Target, subunit D of formylmethanofuran dehydrogenase from Candidatus Methanoliparales: MKREVKLITGRTLDQGRFIEHKHSDGYLNAAAICRINPRLMKDIGIDEGGGVKVITDVADVVVRAVGDDNIGEEMIFVPMGPWANFVLGMDVGMAGMPSFKGVNAKIESTDEKTPKMEELMKRYMI

Starting minibinder, 64 residues: SERMRRLVNRLMREVAEVIAGFSEATQRNLREFFYMVLEDFRDDPEEDIEEVMRRLMEALRESQ

Co-folded model of the target and the binder:
Amino acid sequence: MKREVKLITGRTLDQGRFIEHKHSDGYLNAAAICRINPRLMKDIGIDEGGGVKVITDVADVVVRAVGDDNIGEEMIFVPMGPWANFVLGMDVGMAGMPSFKGVNAKIESTDEKTPKMEELMKRYMI
Amino acid sequence: SERMRRLVNRLMREVAEVIAGFSEATQRNLREFFYMVLEDFRDDPEEDIEEVMRRLMEALRESQ
């Protein structure tokens, strides 16, 4: 079941709740997350740590769900970085401007695996 | 910081050598990808930044 949401990205929305250890292989993949309200997770059948396919007009990417009561029920937060940039488009993400307004996206539960950074990198290749 | 700037410049020169064989469009996309990675790891120890970049560049070499 696809649900329409506002996709928010940024560094200032991480009030210390981001995973700070990005320097190992495991931490590289753990940064591919989506902070999402637990009520929204329940409504669309997404479990904690479960796969979330985030779909925009540009692309889609699979990230892992992290429940966060501070996120509104009609939005999700994906940390600024390669996964968010892939679905937002490089010009939009690098400009930084639209990320605080929210981008229209759809989300759905998935059993697909979140790409590791090496796998995501290959999706930047044409 | 100046030390971080020098590290980024050195690593991006290495990236340029690895990606030189790809199309211009792919080179542009990959440079943006690596800049995003470096920005994401800005606060990590330099040896961890170098390890991540080395692994990514190695994965690119293997894909050629």

The binder lays its second and third helices across a hydrophobic patch formed by target M117, M121, Y124 and M125. Target P82, N85, M90 and M94 border the second helix, while target L28 and the acidic D25 and E118 meet the third. All structures and binding effects described here are computed predictions, not measurements. Each mutant is made from, and compared with, the parent sequence, meaning the best design so far.

What happens with L30->F and F33->S in the second helix, where L30 touches target M125 and F33 nestles among target P82, M117, M121 and Y124?

Result: The modelled interface deteriorates sharply, and the binder cannot be placed reliably. Trading an aromatic ring for a small polar group probably empties the hydrophobic centre, though L30->F may also contribute.

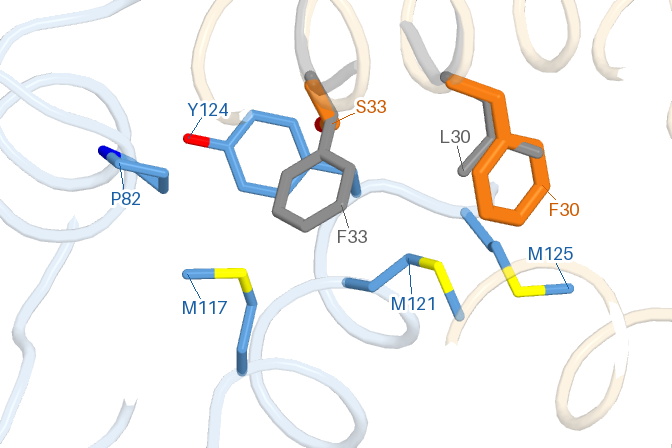
L30->F and F33->S, overlaid on the parent pose near target M121, Y124 and M125, with old side chains gray, new ones orange and target residues blue. These views use one predicted model apiece and draw its polar contacts as dashes; a bond that most other predictions lack is treated as absent in the text.

How does F34->L fare, given that this second-helix ring rests against target M121?

Result: The modelled interface is essentially unchanged, and F34 stays. Leucine only grazes M121, while binder A25 gains contact with target I126. The ring appears dispensable.

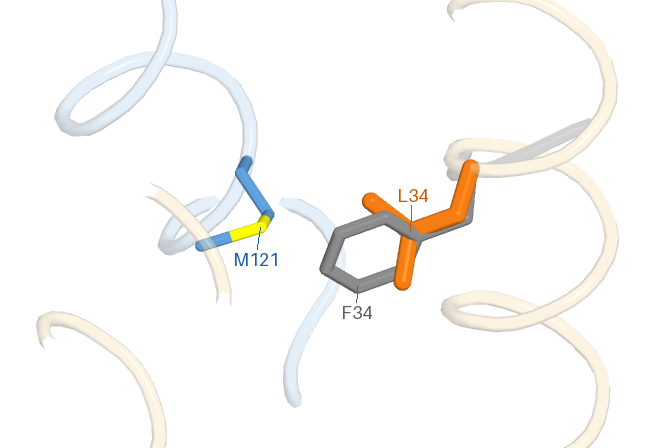
F34->L beside target M121.

What about T26->M, replacing a second-helix threonine that touches target M125 and hydrogen-bonds to the backbone of target I126?

Result: The modelled interface deteriorates. Methionine keeps the M125 contact but has no hydroxyl for the hydrogen bond, and binder N29 also loses its bond to the target Y124 backbone. These losses seem to outweigh a new contact between binder V52 and target M117.

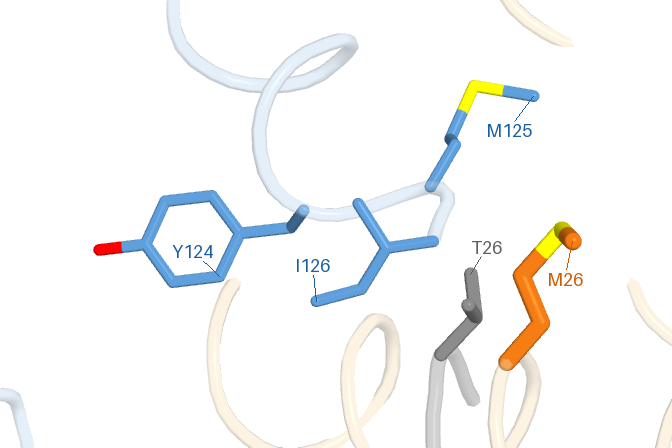
T26->M near target Y124, M125 and I126.

Binder M36, in the second helix, lies against target G81, P82, N85 and M94. What does M36->K do?

Result: The modelled interface improves, and K36 enters the parent sequence. Lysine leans on target M90 instead. Its long stem and charged tip may suit this partly polar border, although the contacts alone do not explain the gain.

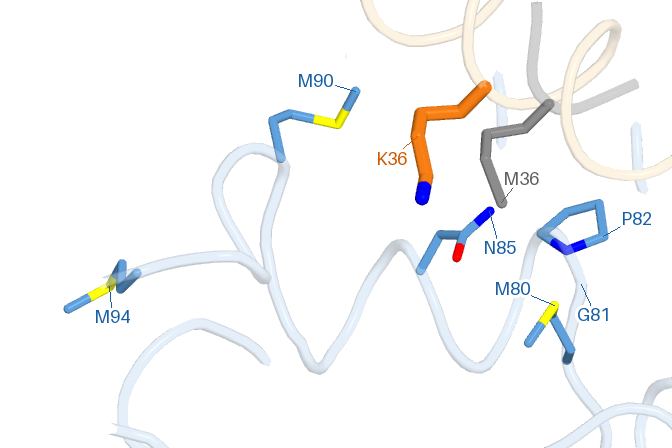
M36->K among target G81, P82, N85, M90 and M94.

What follows from P45->D, at a loop proline with no lasting target contact?

Result: The modelled interface holds steady, and proline is retained. Aspartate finds no stable partner either, which may be why it matters little.

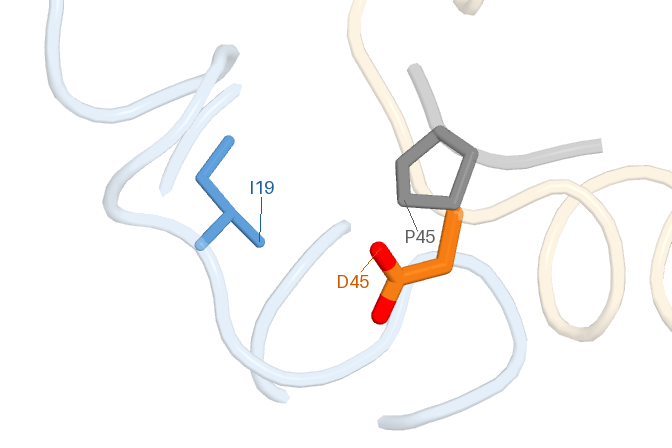
P45->D with target I19.

What if L30->F is paired with F33->M, when L30 meets target M125 and F33 meets target M121 and Y124?

Result: The modelled interface deteriorates greatly. The binder shifts, bringing F30 against target M121, Y124 and M125, and M33 against target M90, M121 and Y124. Binder D44 gains a salt bridge to target R11, but binder R55 loses its bridge to target E118. Moving the ring along the helix may disturb the overall fit, though neither mutation is tested alone.

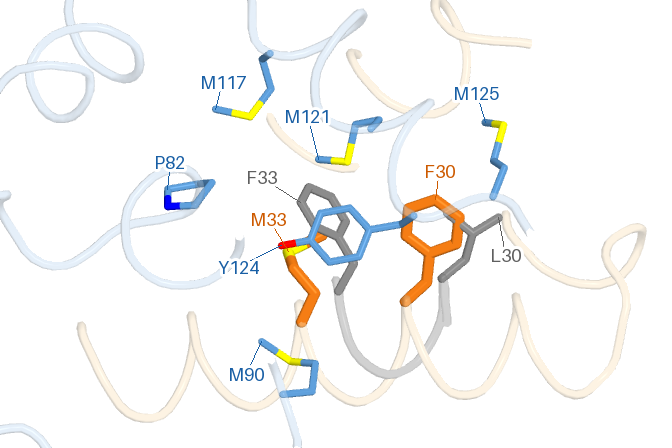
L30->F and F33->M near target M90, M121, Y124 and M125.

In the second helix, T26 holds target M125 and the I126 backbone, and E32 touches target M90. How do T26->F and E32->M affect the design?

Result: There is a large deterioration in the modelled interface. F26 still touches M125, and M32 reaches target M94 as well as M90, but the hydrogen bond to I126 is gone. That loss is a plausible cause, as with T26->M, though E32->M may share the responsibility.

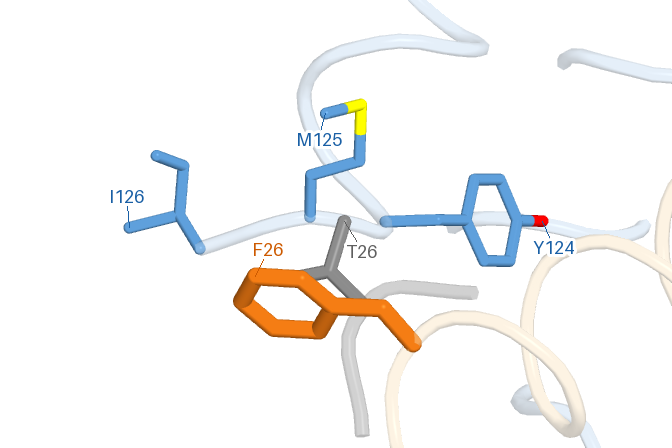
T26->F beside target Y124, M125 and I126.

What comes of V52->A and A59->R in the third helix, where V52 contacts target L28 and A59 contacts target E118?

Result: The modelled interface deteriorates. Both positions keep their partners, yet R59 forms no salt bridge with E118, and binder R55 loses its own amid other rearrangements. The added arginine may crowd R55, while alanine offers L28 less hydrophobic surface.

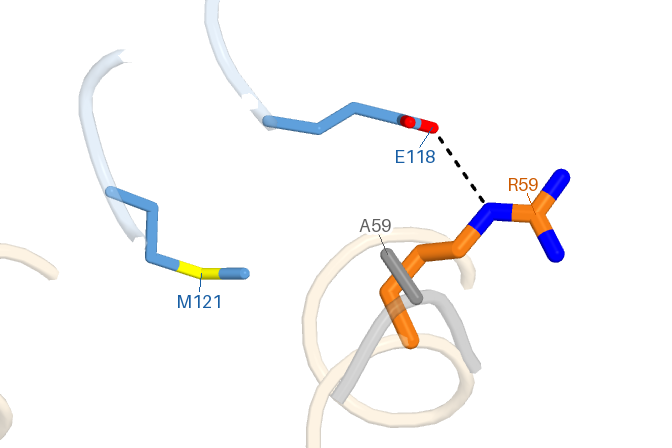
A59->R near target E118 and M121.

What is the effect of Y35->G and D44->V, given that second-helix Y35 has no persistent target contact and loop residue D44 only brushes target K22?

Result: The modelled interface improves, and both mutations are carried forward. V44 settles against target F18, binder D40 gains target M80, and G35 has no steady partner. A nonpolar loop residue plausibly suits the nearby aromatic surface, but the two mutations' effects cannot be separated.

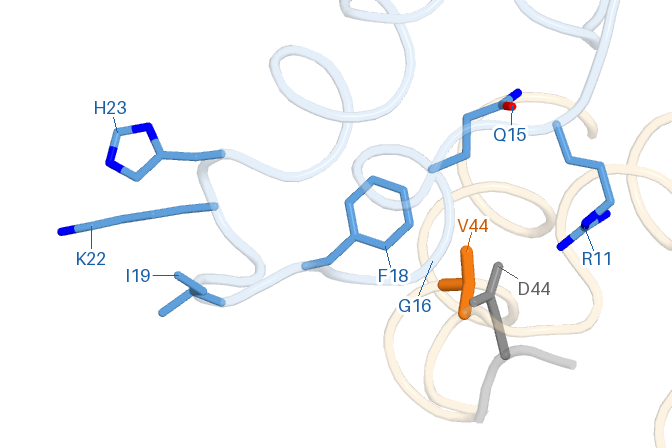
D44->V near target F18, K22 and H23.

Near the end of the third helix, S63 lightly touches target M125. What changes with S63->E?

Result: The modelled interface is no better or worse, so serine stays. Glutamate contacts M125 and forms a salt bridge with target K122, while binder K36 loses target M90. A bridge at the rim may be worth little because water competes for both charges.

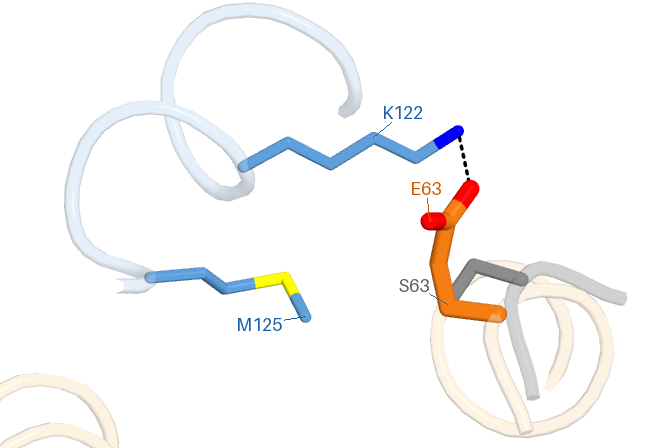
S63->E with target K122 and M125.

How does the third helix respond to A59->Q and L60->W, where A59 faces target E118 and L60 lies on target M121 and M125?

Result: The modelled interface deteriorates severely, with no dependable binding pose. Both replacements are larger, so one or both probably keep the helix from seating.

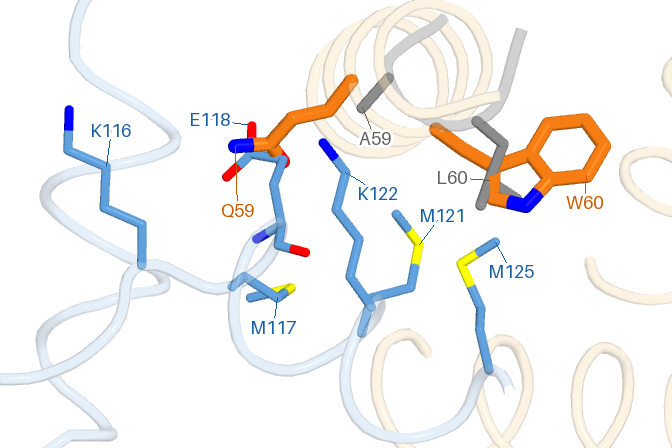
A59->Q and L60->W, overlaid on the parent pose near target E118, M121 and M125.

Binder F34 touches target M121, and binder V52 touches target L28 and M117. What do F34->A and V52->I bring?

Result: The modelled interface improves, and both join the parent sequence. I52 adds target S24 to valine's partners. A34 makes no lasting contact, but binder F33 gains target P82 and M117, while a few contacts elsewhere lapse. Isoleucine may fill its niche better, and removing the neighbouring ring may let F33 settle, though neither effect is isolated.

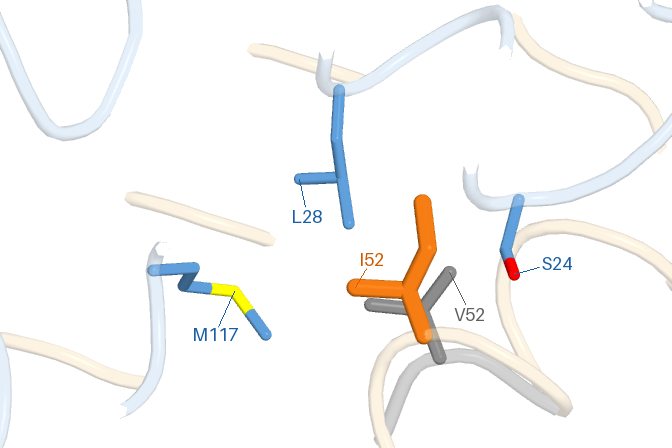
V52->I among target S24, L28 and M117.

What about R55->E, at a third-helix arginine that forms salt bridges with target D25 and E118?

Result: The modelled interface deteriorates sharply. Both bridges vanish, and E55 instead meets target G26 and Y27, hydrogen-bonding to the target backbone at Y27 and L28. Binder V44 and P45 lose their hold on Y27. Repulsion from the acidic pair probably displaces the binder.

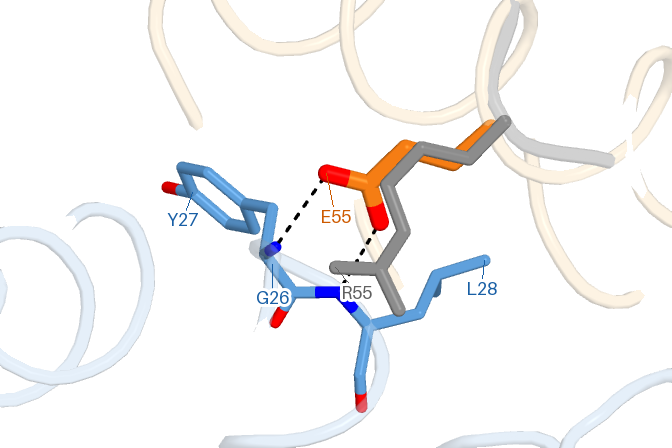
R55->E near target G26, Y27 and L28, with the parent binder overlaid on the new pose.

What happens with K36->Y and R42->L, when K36 lies along target N85, M90 and M94, and loop residue R42 touches the similarly charged target R11?

Result: The modelled interface deteriorates greatly, and no trustworthy pose emerges. Any relief of charge repulsion is apparently outweighed. A rigid ring may not fit where flexible lysine does, but the cause is uncertain.

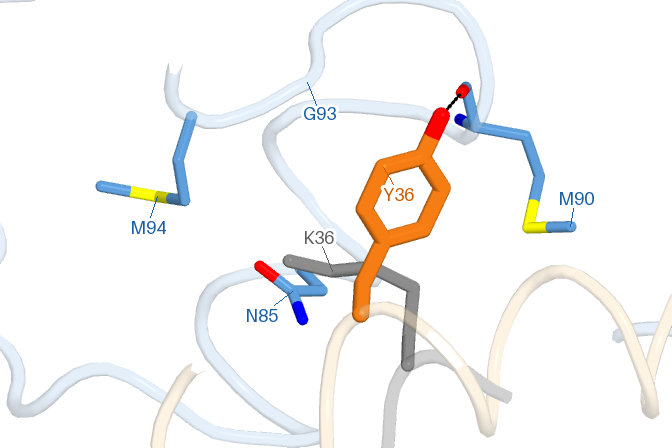
K36->Y near target N85, M90, G93 and M94.

Binder I52 sits among target S24, L28 and M117, and binder A59 against target E118. How does a mutant with I52->T and A59->F fare?

Result: Its modelled interface deteriorates by a wide margin. T52 keeps only L28, while F59 spreads over target E118, M121 and K122. Threonine probably underfills a hydrophobic niche, and the ring may wedge the helix outward despite its added contacts.

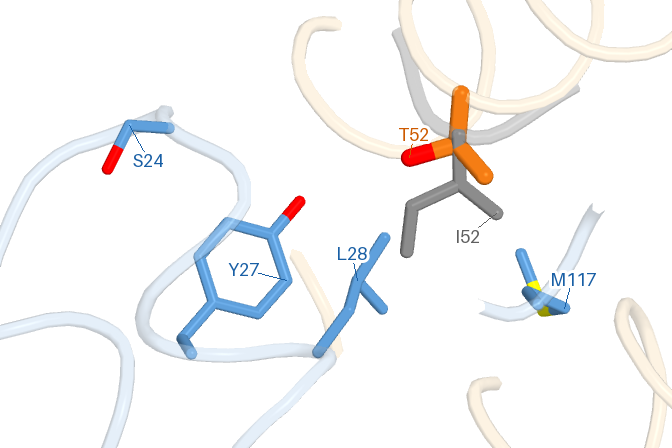
I52->T with target S24, Y27, L28 and M117.

What does F33->I do alone, now that F33 contacts target P82, M90, M117, M121 and Y124?

Result: The modelled interface deteriorates severely, leaving the binder without a reliable position. Hydrophobicity alone seems insufficient here. Branched isoleucine probably cannot match the reach and flat face of a ring among methionines.

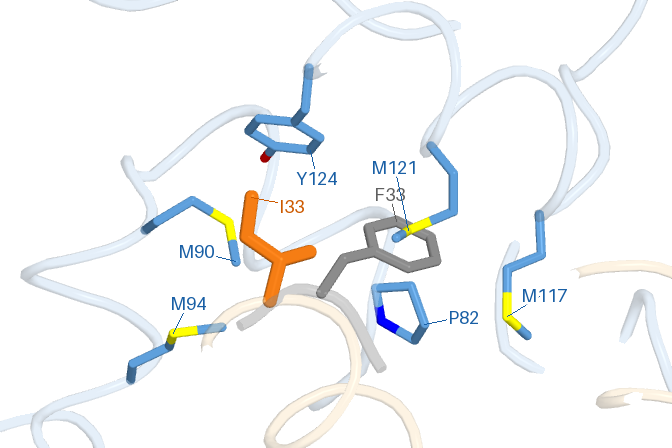
F33->I amid target P82, M90, M117, M121 and Y124.

In the binder's loop, R42 touches target R11 and V44 now rests on target Y27. What follows from R42->V and V44->L?

Result: The modelled interface deteriorates. V42 scarcely reaches R11, and L44 keeps Y27, but binder F41, P45 and I52 lose target A31, Y27 and L28, respectively. The altered loop seems to loosen the packing around it.

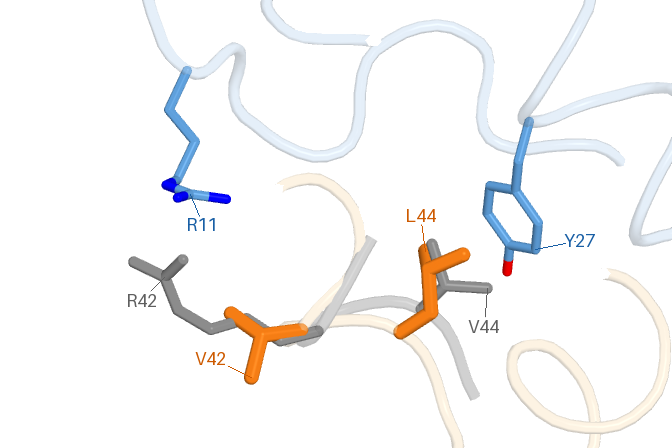
R42->V and V44->L beside target R11 and Y27.

What is the effect of L56->M, at a third-helix leucine lying against target M117 and M121?

Result: The modelled interface stays about level, and leucine is kept. Methionine has the same partners, and binder A25 picks up target I126. Either similarly sized hydrophobic side chain appears to serve.

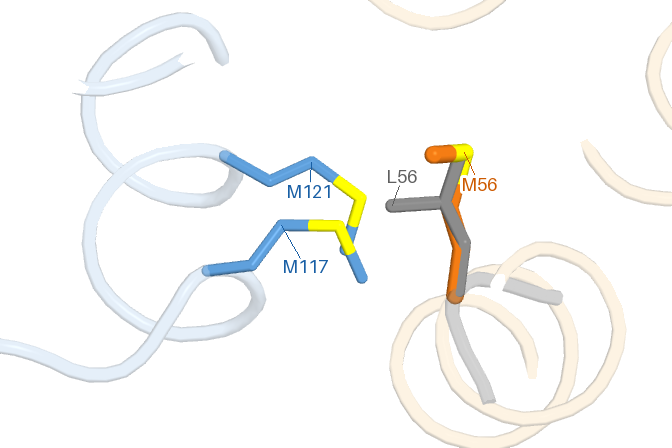
L56->M against target M117 and M121.

What comes of T26->I and D48->I, where T26 engages target M125 and the I126 backbone, and third-helix D48 touches target H23 and Y27?

Result: The modelled interface deteriorates steeply, and the pose becomes uncertain. Isoleucine is branched like threonine but lacks its hydroxyl, again suggesting that the hydrogen bond matters, although D48->I may do its own harm.

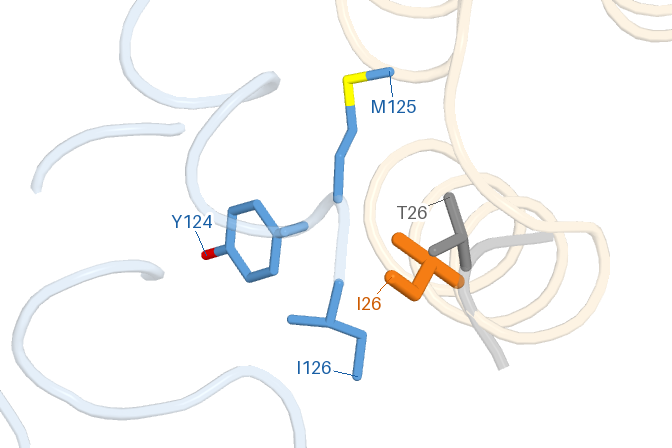
T26->I, overlaid on the parent pose near target Y124, M125 and I126.

The best design carries F34->A, Y35->G, M36->K, D44->V and V52->I. Its interface is confidently modelled and greatly improved over the starting prediction.

Best sequence: SERMRRLVNRLMREVAEVIAGFSEATQRNLREFAGKVLEDFRDVPEEDIEEIMRRLMEALRESQ

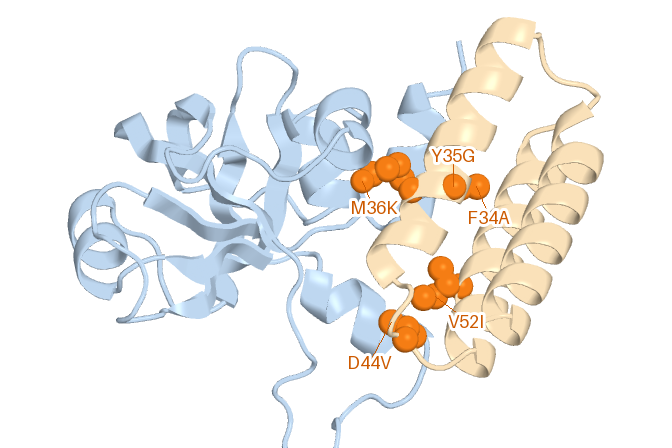
The final complex, with the target pale blue, the binder pale orange and the mutated side chains as orange spheres.

What does this target want from a binder?

The predictions favor a hydrophobic centre built around phenylalanine at binder position 33. Binder L30, L60 and either leucine or methionine at 56 cover the surrounding target M117, M121 and M125, while isoleucine at 52 extends the packing to target S24 and L28.

Around that centre, they favor specific polar partners: binder T26 and N29 for the backbone at the target's C-terminus, and binder R55 for target D25 and E118. Lysine is preferred to methionine at binder position 36. The best model also places binder D40 against target R11, G81 and N85, and binder V44 on target Y27. Positions 34 and 35 need no aromatic ring.

The predictions argue against removing the ring at binder position 33, losing the hydroxyl at 26 or reversing the charge at 55. Bulkier residues at 30, 36, 59 and 60, smaller ones at 52, and hydrophobic replacements for R42 also look unfavorable, though that evidence comes only from paired mutations.